Researcher: The target is the arsenite efflux transporter metallochaperone ArsD from Pseudomonadota, possibly one domain of it: MKKLEIYDPAMCCSTGVCGPEVDPVLVQFAADLKWVAEQGVTVQRYNLGQEPQAFAANADVVKQMATGMDRLPVVLVDGEIVSAGIYLTRAQLAHKLGLA

The starting binder is a nanobody, numbered sequentially: QVQLVESGGGVVQAGGSLRLSCAASGSTSNIFMMAWYRQAPGNVRRLVAAIMAENGRTNYEDSVRGRFTISRDNAENTVSLQMNSLKPEDTAIYYCNVLQVFPSRGEAYVSWGQGTQVTVSS

Predicted complex (target, then binder):
Amino acid sequence: MKKLEIYDPAMCCSTGVCGPEVDPVLVQFAADLKWVAEQGVTVQRYNLGQEPQAFAANADVVKQMATGMDRLPVVLVDGEIVSAGIYLTRAQLAHKLGLA
Amino acid sequence: QVQLVESGGGVVQAGGSLRLSCAASGSTSNIFMMAWYRQAPGNVRRLVAAIMAENGRTNYEDSVRGRFTISRDNAENTVSLQMNSLKPEDTAIYYCNVLQVFPSRGEAYVSWGQGTQVTVSS
């Protein structure tokens, strides 16, 4: 079974709904992750503002952060980084996970 | 490791102001983020405000945006939270937090203060 991990930048929440403004990219990404989970993929998501310990525990993520804040979000498939600094589309997620 | 000492908490009437301060001491190199969290009774600890060491960029919980200001004094490794227009719902224990990132070894450390009580009476 594939495992997908997302390490998000510091923000009030990961859903894109954190106040009066809605971020459509984050709303779509959350929906796409729900679809990915429905395909049998284990999805784990961490937010730097809520779970800094999870970031500190992953040396590869720490190395990305050390390059700069624009390296978040960091996305991993089976423990290997597949993207940094962007939110992948559903098609890109499916491709990285071998769901095509 | 980093030792964190918070100060400035107390009891204040609604509409009042408080300034929290957190002094970092010990091994204070490679600070990536300094932050304030709060925990109200029966709730989880949640981010209030964060400031990034690289560029001073700040993030705020929506309920405090425009009322609270986080700032950092790099020379003294001090992070402060200016809290204006306080409301009873701001009542909580406020915790200082520091994240350090050491790139060459892929290591990072999270440090917490003991917390300082803020009580806002109506």

Where does it sit?

Modeller: On a largely nonpolar helical patch of the target, including Pro52, Ala56, Val62, Met65, Ala66 and Met69, and on loops around Ala10 and Gly49. Every structure and outcome here is computed, so statements about binding are predictions, not measurements.

Researcher: Take leucine 99 to serine, in CDR3. The leucine only grazes the target's Leu48 and Met65.

Modeller: The modelled interface deteriorates sharply, leaving no reliable pose. Such light contacts hardly explain that; perhaps the leucine supports the binder's own loop.

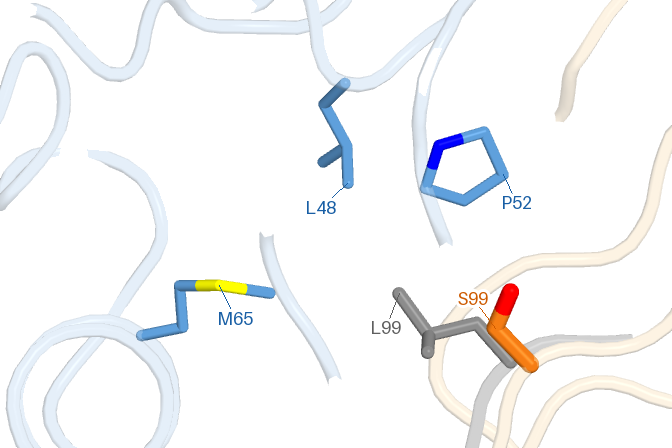
Leucine 99 to serine near Leu48, Pro52 and Met65, with the old side chain gray, the new orange and target residues blue. These views use one predicted model apiece and draw its polar contacts as dashes; only those that persist from model to model count as bonds in the text.

Researcher: What about alanine 108 to valine? This CDR3 alanine rests against the target's Ala56 and Val62.

Modeller: The modelled interface deteriorates, and the binder's placement becomes uncertain. A branched side chain probably crowds the helices.

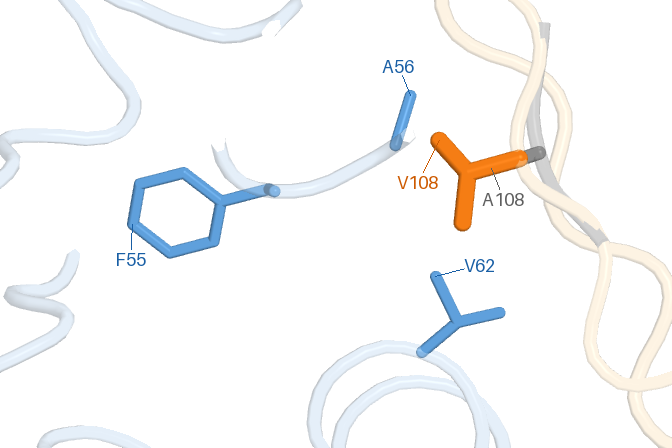
Alanine 108 to valine, overlaid on the earlier pose, near the target's Phe55, Ala56 and Val62.

Researcher: Methionine 52 to leucine in CDR2, with proline 103 to isoleucine in CDR3? They lie against the target's Met69 and Ala66, respectively.

Modeller: Together they make the modelled interface deteriorate, with no dependable pose. Losing methionine's reach or proline's rigidity could matter, but the effects can't be separated.

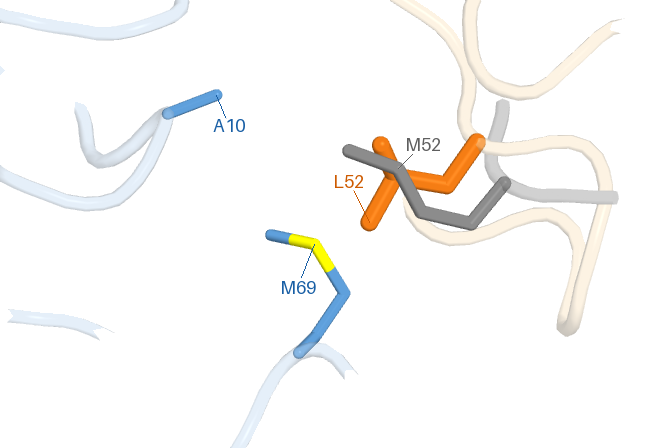
Methionine 52 to leucine near the target's Ala10 and Met69.

Researcher: Glutamate 54 to glutamine? This CDR2 glutamate hydrogen-bonds to the backbone of the target's Met69.

Modeller: The modelled interface holds about level, so the starting design remains the running best. Glutamine loses the bond and just brushes the target's Gly68 and Met69, suggesting that bond is dispensable.

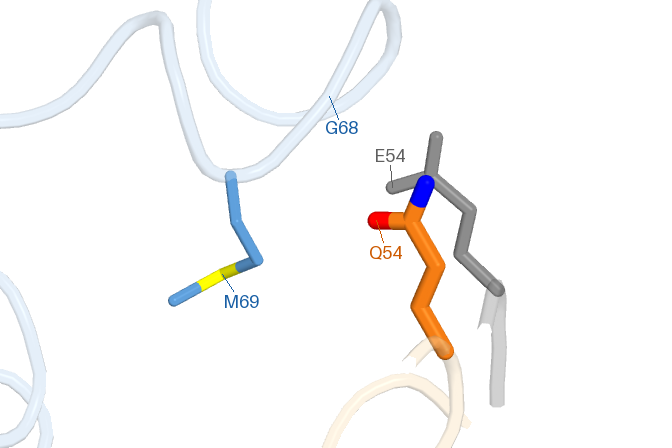
Glutamine replacing glutamate 54 beside the target's Gly68 and Met69.

Researcher: And glutamate 54 to histidine, with asparagine 55 to tryptophan? The glutamate has that backbone bond, and the asparagine skims the same Met69.

Modeller: Here the modelled interface deteriorates, and no trustworthy pose emerges. The rings may be too bulky, though either mutation could be responsible.

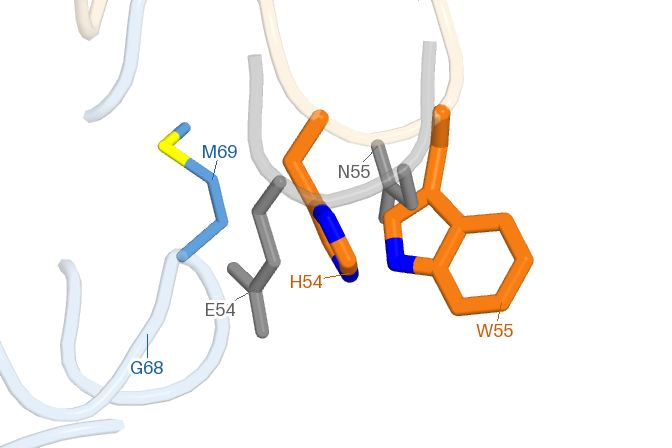
Glutamate 54 to histidine and asparagine 55 to tryptophan near the target's Gly68 and Met69.

Researcher: Glycine 106 to serine, with alanine 108 to threonine? The glycine grazes the target's Ala59, Val62 and Lys63; the alanine meets Ala56 and Val62.

Modeller: A large deterioration of the modelled interface follows, without a credible pose. Threonine branches like valine, so crowding at 108 is plausible, but serine's share is unknown.

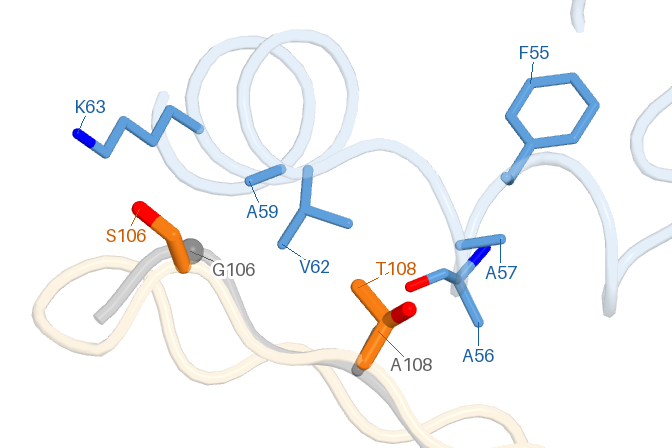
Glycine 106 to serine and alanine 108 to threonine, overlaid on the earlier pose, near the target's Ala56, Ala59 and Val62.

Researcher: Alanine 108 to glycine, removing the methyl that meets the target's Ala56 and Val62?

Modeller: The modelled interface improves, making this variant the running best. Glycine touches both only lightly, while the binder's Phe32 gains packing against the target's Gly68. Having no side chain may let the loop settle more comfortably.

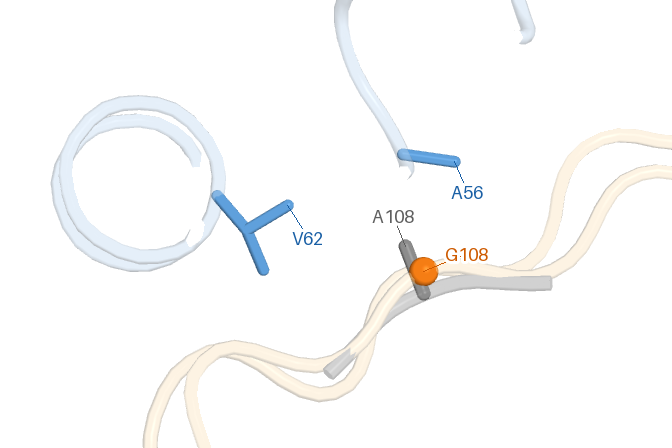
Alanine 108 to glycine beside the target's Ala56 and Val62.

Researcher: Tyrosine 109 to tryptophan? This CDR3 tyrosine hardly reaches the target's Ala56.

Modeller: The modelled interface is essentially unchanged, and tyrosine stays. Tryptophan is just as peripheral, which probably explains it. The binder's Tyr37 picks up the target's Pro52, while Phe32 loses Gly68.

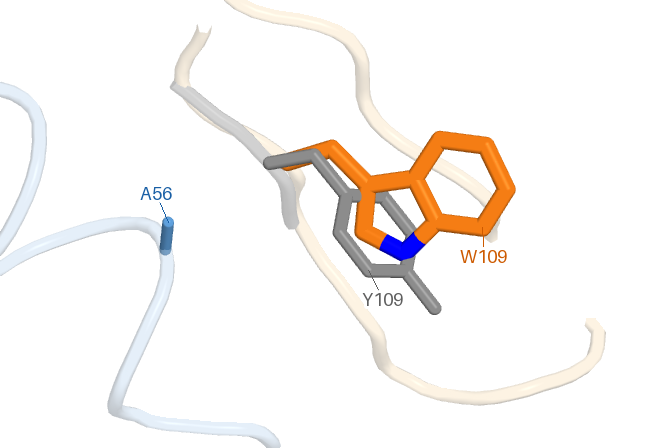
Tyrosine 109 to tryptophan near the target's Ala56.

Researcher: Glycine 106 to arginine? The glycine still skims the target's Ala59, Val62 and Lys63.

Modeller: That makes the modelled interface deteriorate. Arginine lies against the target's Ala59 and forms a salt bridge with Asp60, but also approaches the positive Lys63. Repulsion may outweigh the gain, and the binder's Phe32 loses Gly68 too.

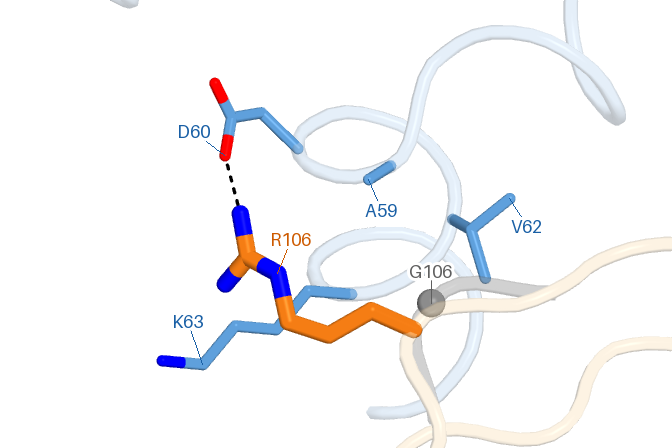
Glycine 106 to arginine among the target's Ala59, Asp60, Val62 and Lys63.

Researcher: Valine 101 to isoleucine, with glutamate 107 to arginine, both in CDR3? In the running best, the valine contacts the target's Val62 and Met65, and the glutamate brushes Val62.

Modeller: With this pair the modelled interface improves, and both carry forward. Ile101 nestles against the target's Met65 and Ala66, Arg107 grazes Ala56 and Val62, and the binder's Phe32 gives up Gly68. Isoleucine may fill the nonpolar surface better, but neither mutation can be credited alone.

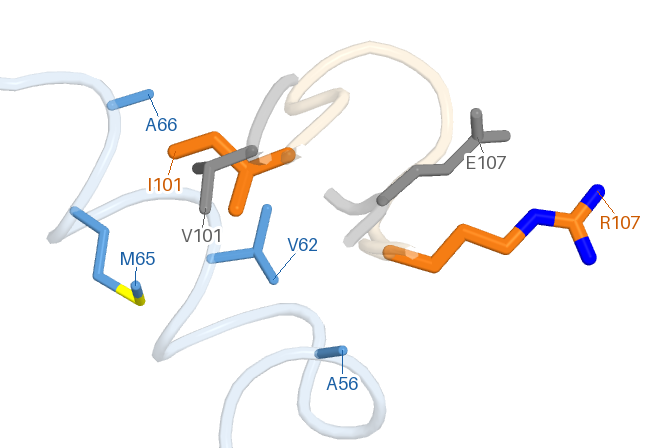
Valine 101 to isoleucine and glutamate 107 to arginine near the target's Ala56, Val62, Met65 and Ala66.

Researcher: Glycine 108 to arginine? The glycine's backbone now hydrogen-bonds to the backbone of the target's Ala56.

Modeller: The modelled interface deteriorates severely, and the pose is unresolved. Backbones this close seem to leave no room for arginine, consistent with the valine result.

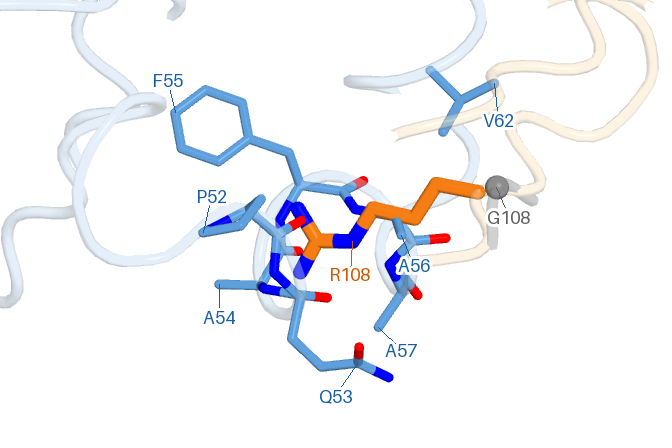
Glycine 108 to arginine, overlaid on the earlier pose, near the target's Pro52, Gln53, Ala56 and Val62.

Researcher: Phenylalanine 32 to isoleucine, in CDR1? The ring sits against the target's Leu48, Met65 and Met69.

Modeller: The modelled interface deteriorates. The binder shifts, putting Ile32 against the target's Val62 and Ala66. Its Tyr37 switches backbone bonds from the target's Gly49 to Leu48, and its Arg46 and Asn55 bond to the backbones of Cys12 and Thr67. Its Glu54 loses the bond to Met69, and Asn59 leaves Met11. The broad ring probably anchors the original pose.

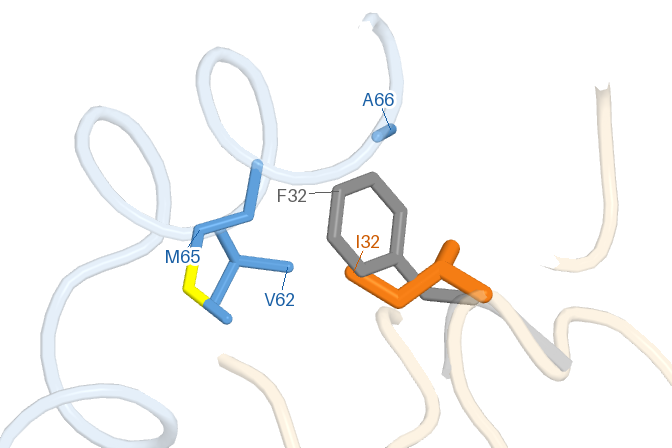
Phenylalanine 32 to isoleucine, with the old binder overlaid on the new pose, near the target's Val62, Met65 and Ala66.

Researcher: Glycine 106 to threonine? At present the glycine lightly touches the target's Asn58 and Ala59.

Modeller: This time the modelled interface improves, giving a new running best. Threonine brushes those residues and Val62. The binder's Ile101 gains the target's Val62, while Pro103 loses Ala66. A compact, neutral residue may adjust the loop without arginine's charge conflict.

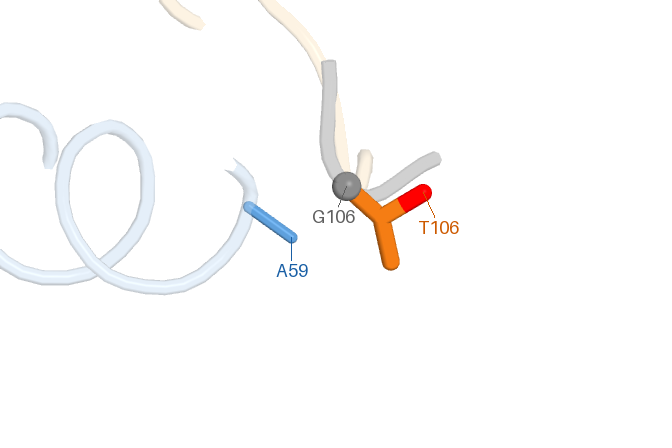
Glycine 106 to threonine beside the target's Ala59.

Researcher: Valine 110 to histidine? This CDR3 valine rests on the target's Pro52 and Gln53.

Modeller: The deterioration in the modelled interface is large, with no convincing placement. A bigger, more polar ring probably fits that spot poorly.

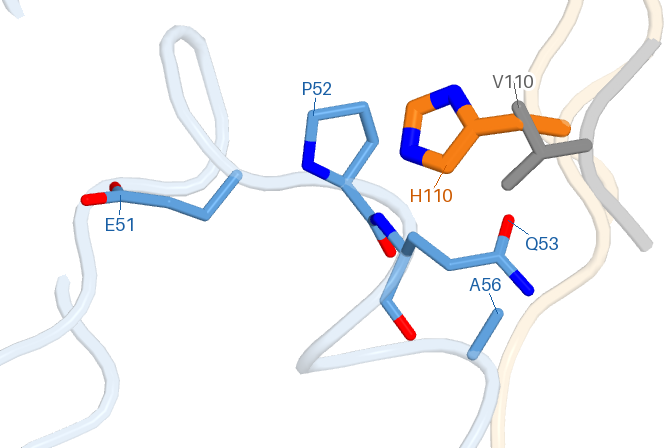
Valine 110 to histidine, overlaid on the earlier pose, near the target's Glu51, Pro52, Gln53 and Ala56.

Researcher: Phenylalanine 32 to leucine? The ring still spans the target's Leu48, Met65 and Met69.

Modeller: The modelled interface deteriorates heavily. Leucine keeps only Met65, and the binder moves. Its Tyr37 again trades the target's Gly49 for Leu48, its Leu47 meets Ala10 and forms a backbone bond with Gly49, and its Glu54 loses Met69. As with isoleucine, being hydrophobic seems insufficient without the ring's shape.

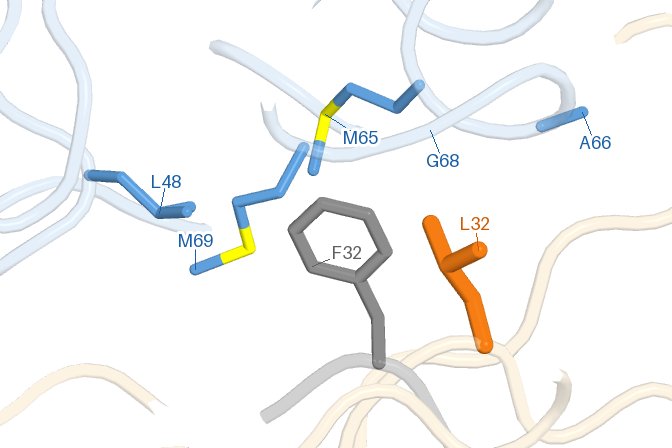
Phenylalanine 32 to leucine near the target's Leu48, Met65 and Met69.

Researcher: Tyrosine 109 to valine? The tyrosine still just skims the target's Ala56.

Modeller: Little changes in the modelled interface, so the running best stands. Valine makes the same faint contact, and the binder's Thr106 settles against the target's Ala59. This side chain apparently contributes little.

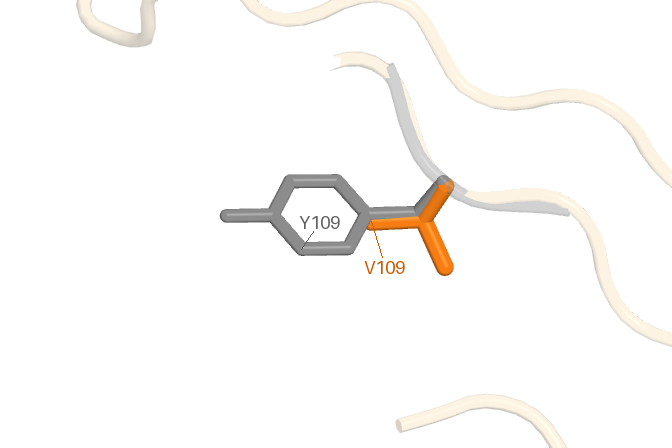
Tyrosine 109 to valine, with no target residue close enough to draw.

Researcher: Which design is best overall?

Modeller: The one with Ile101, Thr106, Arg107 and Gly108, whose modelled interface is confident and greatly improved over the start: QVQLVESGGGVVQAGGSLRLSCAASGSTSNIFMMAWYRQAPGNVRRLVAAIMAENGRTNYEDSVRGRFTISRDNAENTVSLQMNSLKPEDTAIYYCNVLQIFPSRTRGYVSWGQGTQVTVSS

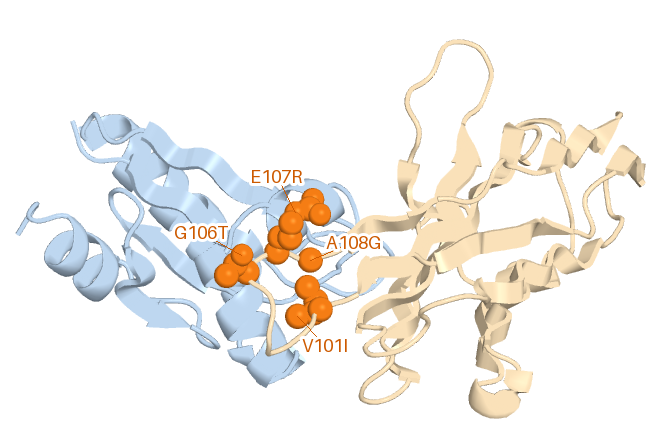
The final complex, with the target pale blue, the binder pale orange and changed side chains as orange spheres.

Researcher: What does this target want from a binder?

Modeller: The predictions favor nonpolar packing with close backbone contact. They favor the binder's aromatic Phe32 across the target's Leu48, Met65 and Met69, and compact Val110 on Pro52 and Gln53. They favor glycine at 108, bonded to the target's Ala56 backbone, neutral threonine at 106, and keeping Leu99. Ile101 covers the target's Val62, Met65 and Ala66, though its benefit is not separated from Arg107's.

The binder's Met33, Tyr37 and Leu47 hold the target's Leu48–Gly49 loop, and Asn59 and Asp62 reach the loops at Met11 and Cys18–Gly19, all untested by mutation. CDR2 covers the target's Met69 and tolerates glutamine at 54, while binder position 109 accepts large or small side chains. The predictions argue against bulk at 108, aliphatic replacements at 32, serine at 99, histidine at 110, and arginine at 106 beside the target's Lys63.